# Nanobody substitutions around a helical tryptophan of acylphosphatase

A tryptophan projects from a helix of the target, acylphosphatase, and in the starting design a 123-residue nanobody (VHH) gathered several nonpolar side chains around its ring. Substitutions were tried one at a time, each on the best design so far, here called the current lead. All complexes were modeled, so both the structures and the binding outcomes are predictions rather than measurements.

Target sequence: MTDSVRLSVWVHGRVQGVGFRWWTRSRALELGLTGFARNTRDGRVHVIAEGPRDRCDKLLALLRSGNTPGRVDLVVEDWGAAQGELTGFEER

Starting nanobody: QVQLVESGGGLVQAGGSLRLSCAASGRTSSITVTGWFRQAPGKERESVAAILHSSDRTHYADSVKGRFTISRDNSKNTVYLQMNSLKPEDTAVYYCAAIARLGSSITDYKLYWGQGTQVTVSS

Predicted complex (target, then binder):
């Protein structure tokens, strides 16, 4: 039995208008994660992902990889229990 | 490396149809997803549709669902966007984008863009 977790990530940098949310969604779908990536008014991207911990860890590593669209300056993550209400992975 | 070239844009009246093509060259077997984006003047570039190469699963923006269809022809390394029931609001430069795996690292994925093709929908 595998417990699902919730990963909440705030991504700082030049990450809006560069394909970052689309890139993130593509990677999350390949990992079988549910959630979303959304632009915030202050120029960050907020990523919520739910699924097995090892898959969420891989998504976090991708966001920190230096291979993302744009430029990631800082990634702030927070972990919690999955809420289970999310279907698919969206750009918001 | 991967190169993407869009074609099929043009001027069309509202209610009409266009088919955009995105021809890929280079290391095309490394592409994992191809998508279409659009950008109207003064607006942020937005995703329109995508197709995952491993499963052929497709995804669409809500504003185009039911009107646009993404498909691919692997034998020609080409991804299409069939655009039906076009509206003036669909006027934009349309860009093809692809994500390709570049190396042995599981985190080594790169985003490539085409140069864009103009679509203008007149009322």
């Amino acid at each position: 039995m595998t417990d699902s977790v919730r990963l909440s990530v705030w991504v700082h940098g030049r990450v809006q208008g560069v394909g970052f949310r689309w890139w993130t969604r593509s990677r999350a779908l390949e990992l079988g994660l549910t959630g979303f990536a959304r632009n915030t008014r202050d120029g960050r991207v907020h990523v919520i992902a739910e699924g097995p911990r090892d898959r969420c860890d891989k998504l976090l590593a991708l966001l920190r990889s230096g291979n993302t669209p744009g430029r990631v300056d800082l990634v702030v993550e927070d972990w919690g229990a999955a809420q289970g209400e999310l279907t698919g992975f969206e750009e918001r | 490396q991967v190169q993407l070239v869009e074609s099929g844009g043009g001027l069309v009246q509202a209610g009409g149809s266009l088919r955009l093509s995105c021809a890929a060259s280079g290391r095309t077997s490394s592409i994992t997803v191809t998508g279409w984006f659009r950008q109207a003047p003064g607006k942020e570039r937005e995703s329109v549709a995508a197709i995952l190469h491993s499963s052929d699963r497709t995804h669409y923006a809500d504003s185009v669902k039911g009107r646009f269809t993404i498909s691919r022809d692997n034998s020609k390394n080409t991804v299409y966007l069939q655009m039906n029931s076009l509206k003036p609001e669909d006027t934009a430069v349309y860009y093809c984008a692809a994500i390709a795996r570049l190396g042995s690292s599981i985190t080594d994925y790169k985003l490539y863009w085409g140069q864009g093709t103009q679509v203008t929908v007149s009322s």

Residues are numbered sequentially along each chain, not by an antibody numbering scheme, and every substitution was in the binder. The central tryptophan, target Trp22, initially touched binder Val33, Phe37, Ala50, Ala97, Ile99 and Leu111.

## 1. Leu111Arg

Binder Leu111, in CDR3, packed against target Trp22 and the loop residues Gly19 and Pro69. Replacing it with arginine was predicted to be severely damaging, and the starting design remained the lead.

The variant could not be placed reliably on the target. A likely explanation is that this nonpolar patch offered little to compensate a charged group for the loss of surrounding water.

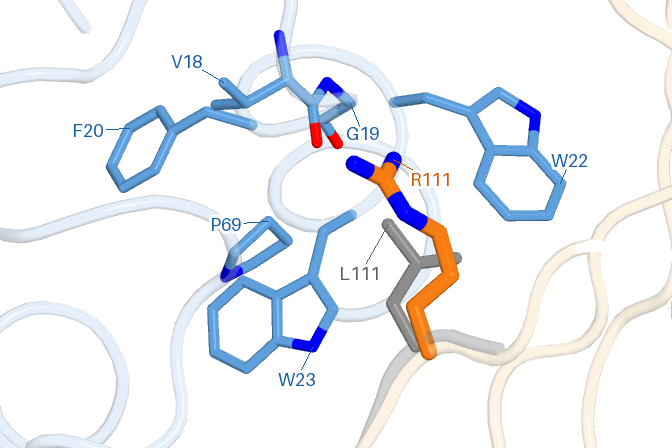
Leu111Arg laid onto the earlier design's pose, with the old side chain in gray, the new one in orange and target Val18, Gly19, Phe20, Trp22, Trp23 and Pro69 in blue. Dashes in these pictures mark polar contacts in a single prediction; the description keeps to bonds found in a majority of the models.

## 2. His53Trp

His53, in the binder's CDR2, had no persistent contact with the target. With tryptophan there, predicted affinity was lower, and the substitution was dropped.

The modeled binding mode became uncertain. The contacts do not explain why, although a bulky ring might have altered the shape of the loop.

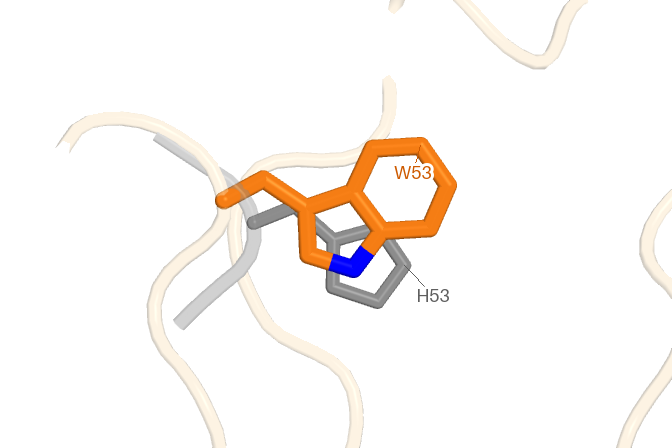
Close-up of His53Trp, with no target residue near enough to be drawn.

## 3. Tyr109His

Binder Tyr109, in CDR3, lay against three helical residues of the target: Trp23, Arg27 and Leu62. The histidine variant ranked lower than the current lead and was set aside.

No dependable pose emerged. Histidine is smaller and more polar than tyrosine, and may have covered this surface less well at a stage when the design relied on that packing.

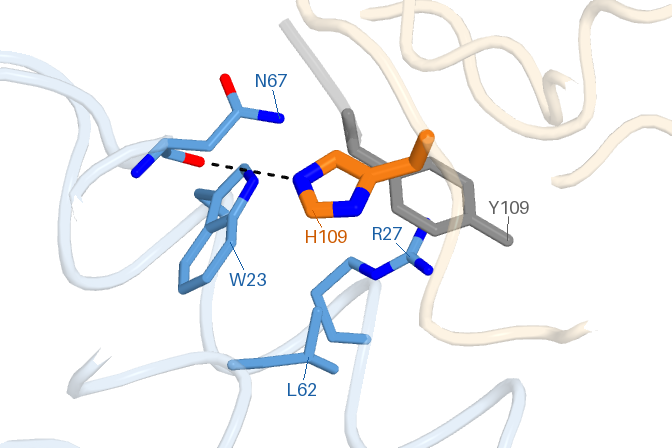
Tyr109His beside target Trp23, Arg27, Leu62 and Asn67.

## 4. Asp108Gln

Asp108 of CDR3 only grazed the target's loop residue Asn67. Glutamine was predicted to be tolerated, with no clear gain, so the lead did not change.

The longer, neutral side chain packed on Asn67, and binder Tyr109 gained a backbone hydrogen bond with target Trp23. However, binder Thr107 lost its packing on target Ala61 and Leu62 and its backbone hydrogen bond with Asn67. These gains and losses may have canceled.

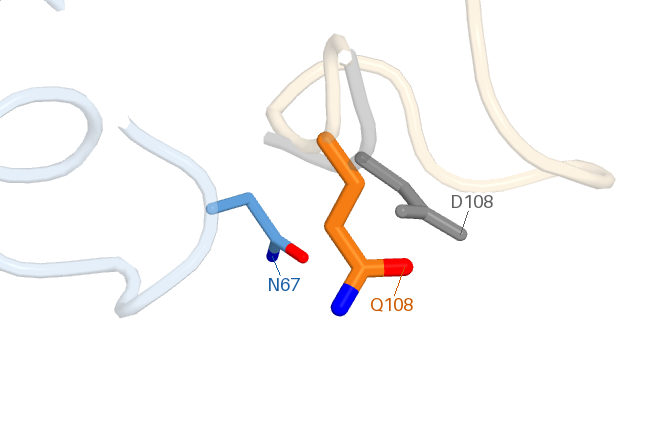
Asp108Gln next to target Asn67.

## 5. Tyr109Val

The binder tyrosine that covered target Trp23, Arg27 and Leu62 was next replaced by valine. Predicted binding was weaker, and the tyrosine stayed.

The variant had no well-defined position on the target. As with histidine, this suggested that the starting interface could not readily spare the large ring's contacts.

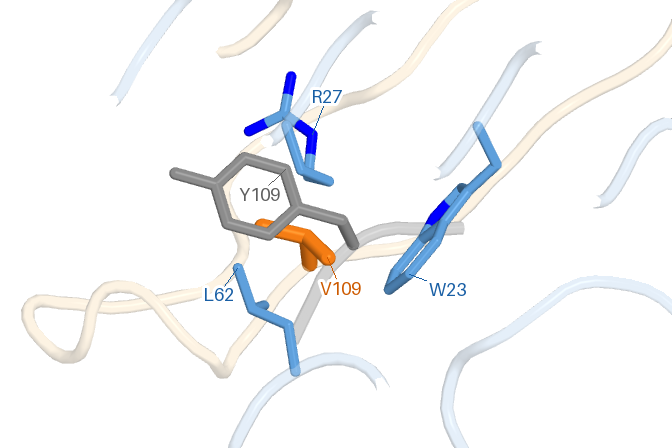
Tyr109Val with target Trp23, Arg27 and Leu62.

## 6. Ala50Leu

Ala50, in CDR2, touched only Trp22 on the target. Leucine was predicted to be highly advantageous, and this variant became the current lead.

Leu50 kept the Trp22 contact and extended to target Arg25 and Leu29, further along the same face of the helix. Binder Leu52 also came to pack on Leu29, and Tyr109 gained a backbone hydrogen bond with target Trp23, while binder His59 lost its hydrogen bond and packing with Arg25. The leucine probably filled space that alanine had left open, burying enough nonpolar surface to outweigh that loss.

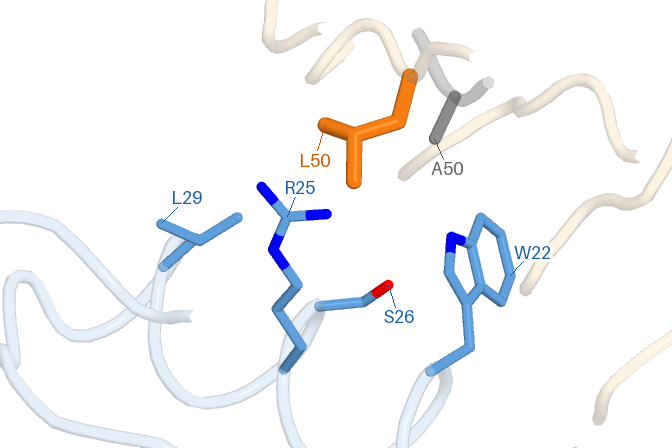
Ala50Leu against target Trp22, Arg25, Ser26 and Leu29.

## 7. His59Val

In the lead carrying Leu50, CDR2 residue His59 packed on target Leu29. A change to valine left predicted affinity about the same and was not adopted.

Val59 made only glancing contact with target Arg25 and Leu29, while binder Ser47 gained a hydrogen bond to Arg25. The histidine's packing thus appeared dispensable.

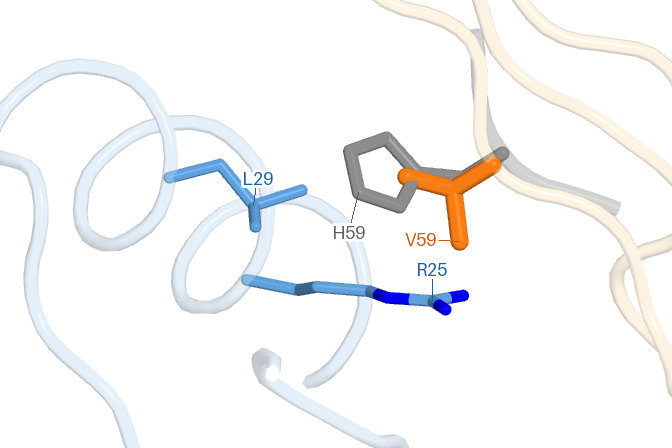
His59Val near target Arg25 and Leu29.

## 8. Ile99Leu

Binder Ile99, in CDR3, rested on both target tryptophans, Trp22 and Trp23. Its isomer leucine ranked far lower than the current lead, and isoleucine was retained.

The complex could no longer be modeled with confidence. Since the two residues have the same size and similar hydrophobicity, shape was the likely cause. Isoleucine branches closer to the backbone, which may have suited the two rings or helped set the loop's conformation.

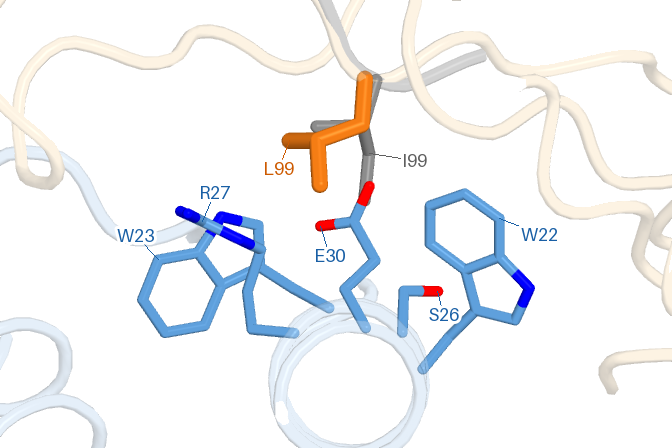
Ile99Leu amid target Trp22, Trp23, Ser26, Arg27 and Glu30.

## 9. Leu111Lys

Binder Leu111, still in contact with target Gly19, Trp22 and Pro69, was replaced by lysine. Predicted binding was much weaker, and the lead stood.

As with arginine, no reliable pose was found. The shared result pointed to a poor match between a long, positively charged side chain and this nonpolar patch, even with Leu50 present.

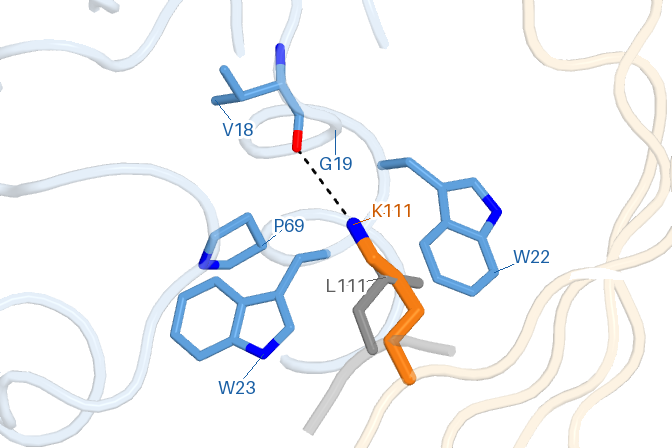
Leu111Lys with target Val18, Gly19, Trp22, Trp23 and Pro69.

## 10. Tyr109Val

Valine was tried at binder position 109 again, now on the lead carrying Leu50. Here the tyrosine packed on target Trp23, Arg27 and Leu62 and made a backbone hydrogen bond with Trp23. Predicted affinity was higher, and the design with Leu50 and Val109 became the current lead.

Val109 merely brushed those three residues and target Asn67, but contacts shifted elsewhere. Binder Thr32 gained a hydrogen bond to target Glu30, Phe37 packed on target Gly19, and Ser47 on target Trp22. Binder Leu52 lost its packing on Glu30, as did Ala97 on Trp22.

The same substitution had ranked lower in variant 5, and the two backgrounds differed only at position 50. Plausibly, once Leu50 anchored the binder, the tyrosine was no longer needed and a smaller residue let the interface settle differently.

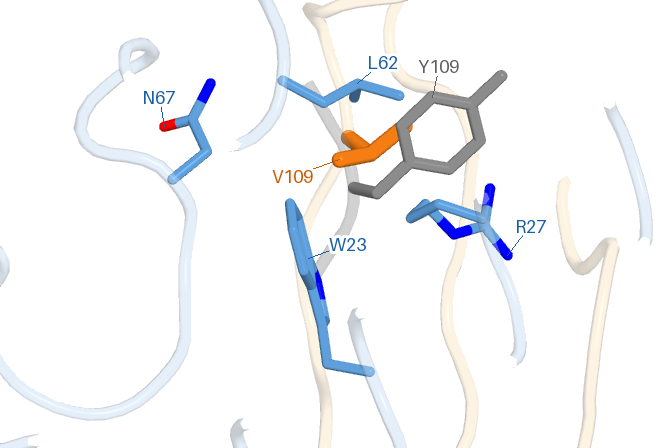
Tyr109Val with target Trp23, Arg27, Leu62 and Asn67.

## 11. Asp56Gly

Asp56, in CDR2, formed no lasting contact with the target. Glycine was predicted to be tolerated without benefit, and the lead was kept.

Gly56 also stayed clear of the target, consistent with a position whose charge and side chain mattered little to the interface.

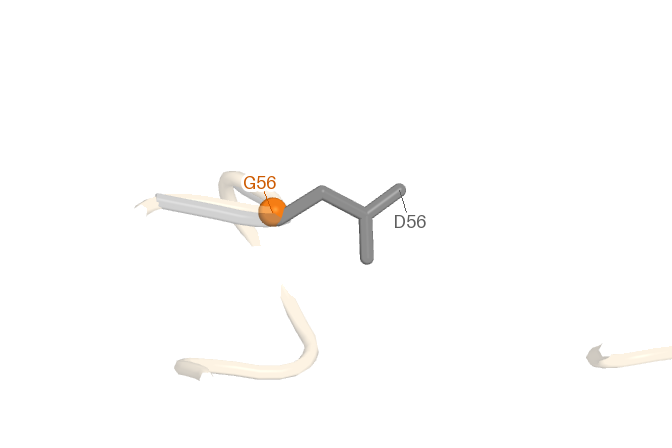
Close-up of Asp56Gly, where no target residue lies close enough to be shown.

## 12. Ala97Leu

Ala97, at the base of CDR3, by now made only marginal contact with target Trp22. The leucine variant ranked lower and was not carried forward.

Leu97 did pack on Trp22, so the contacts alone do not account for the decline. The larger side chain may have crowded a ring that was already well enclosed.

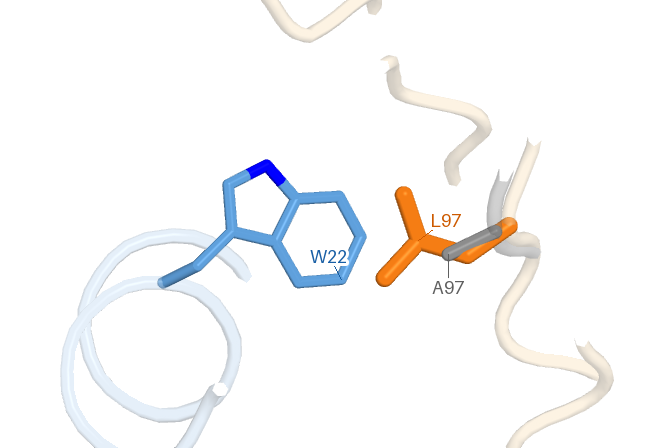
Ala97Leu beside target Trp22.

## 13. Val33Pro

Binder Val33, in CDR1, packed on target Trp22 and Ser26. Proline was predicted to be strongly damaging, and valine stayed.

Pro33 had no consistent target contact. Binder Thr32 lost its hydrogen bonds to target Arg27 and Glu30, and Phe37 lost its packing on target Gly19. New contacts appeared from binder Thr34, Leu50 and Leu52 to target Trp22, Ser26 and Glu30, respectively, but apparently did not compensate. Proline restricts the backbone and lacks an amide hydrogen, so it probably reshaped CDR1.

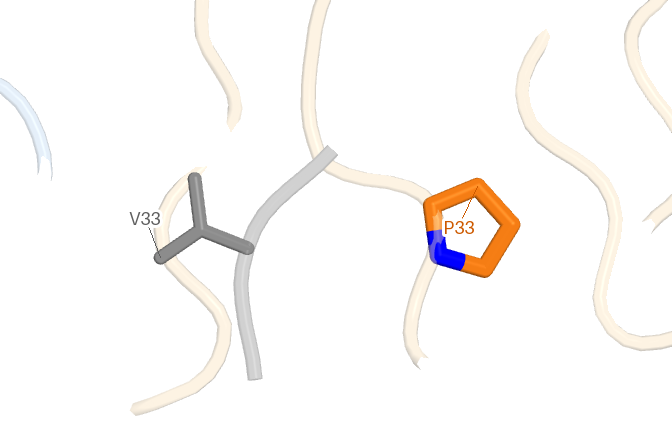
Val33Pro with the old binder laid onto the new pose and no target residue near enough to be drawn.

## 14. Leu111Phe

In the current lead, binder Leu111 touched target Trp22 and Pro69. With phenylalanine, predicted binding was essentially unchanged, and leucine was kept.

Phe111 preserved both contacts and added target Trp23. Taken with the arginine and lysine variants, this suggested that nonpolar character mattered more here than exact shape.

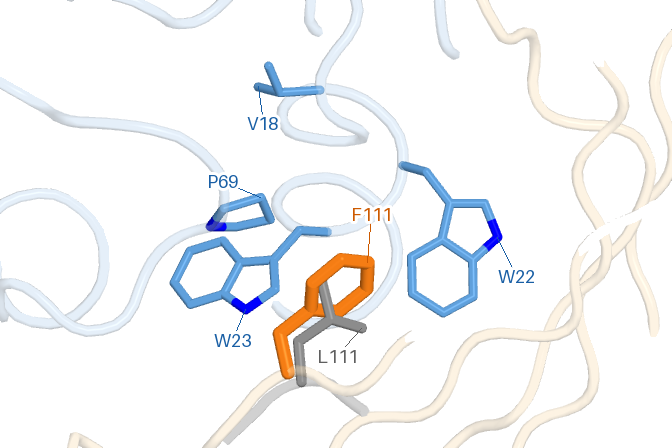
Leu111Phe among target Val18, Trp22, Trp23 and Pro69.

## 15. His59Gly

Binder His59 now packed on target Arg25 and Leu29. Removing its side chain was predicted to be advantageous, and the design with Leu50, Gly59 and Val109 became the current lead.

Gly59 scarcely reached Arg25, and binder Thr32 lost its hydrogen bond to target Glu30, so added contacts do not explain the gain. Glycine may have eased crowding beside Leu50 or freed the backbone in a way that valine, tried on an earlier lead, did not.

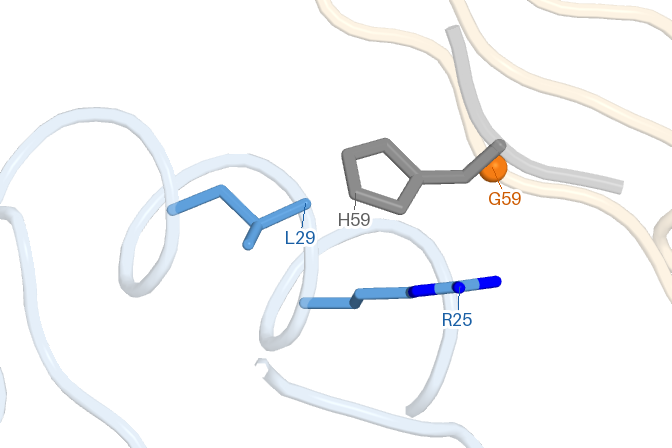
His59Gly near target Arg25 and Leu29.

## 16. Leu50Ala

Binder Leu50, which spanned target Trp22, Arg25, Ser26 and Leu29, was returned to alanine. Predicted affinity was much lower, and leucine was retained.

Ala50 reached only Trp22. Binder Ala49 lost a backbone hydrogen bond with that tryptophan, although Thr32 regained its bond to target Glu30. The reversal indicated that the lead still depended on the leucine's coverage of the helix.

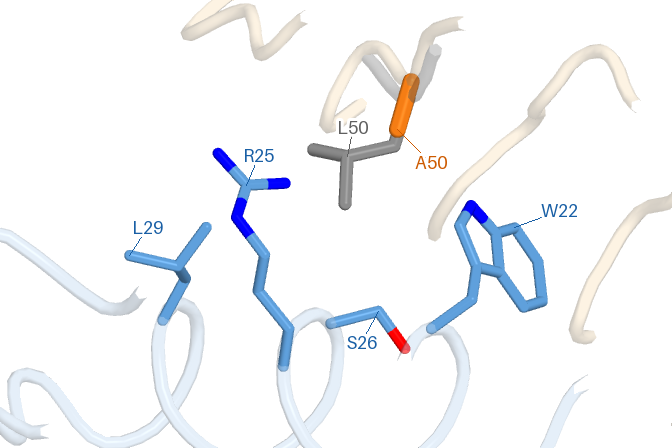
Leu50Ala against target Trp22, Arg25, Ser26 and Leu29.

## The resulting design and the preferences of the site

The best design was variant 15, carrying Ala50Leu, His59Gly and Tyr109Val. It ranked far higher than the starting nanobody, and its interface was modeled with confidence.

Final nanobody: QVQLVESGGGLVQAGGSLRLSCAASGRTSSITVTGWFRQAPGKERESVALILHSSDRTGYADSVKGRFTISRDNSKNTVYLQMNSLKPEDTAVYYCAAIARLGSSITDVKLYWGQGTQVTVSS

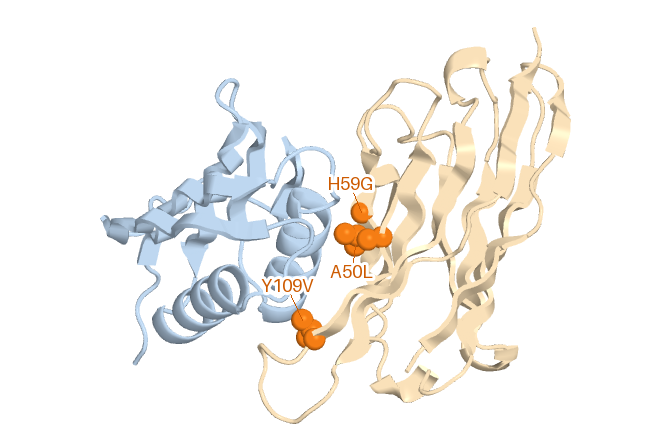
The final complex, with the target in pale blue, the binder in pale orange and the side chains that differ from the start as orange spheres.

The predictions favored a closely fitted, nonpolar enclosure of target Trp22, provided chiefly by binder Val33, Phe37, Leu50 and Ile99. Leucine at position 50 had the clearest support, probably because it continued along the helix to target Leu29. Position 99 favored isoleucine over leucine, and position 111, beside target Pro69, accepted either leucine or phenylalanine.

Hydrogen bonds complemented this core, joining binder Thr32, Ser47 and Ser54 to target Arg27, Glu91 and Glu30, respectively, and the backbone of binder Ala49 to Trp22. In CDR3, Ile106 packed on target Lys58, while Thr107 covered target Ala61, Leu62 and Ser65 and made a backbone hydrogen bond with Asn67. These residues were not varied, so their individual contributions are unknown.

Extra bulk was not generally rewarded: the predictions preferred alanine at binder position 97, glycine at 59 and, only once Leu50 was present, valine at 109. They argued against tryptophan at position 53 and, most strongly, against a positive charge at 111, proline at 33, leucine at 99 and a return to alanine at 50.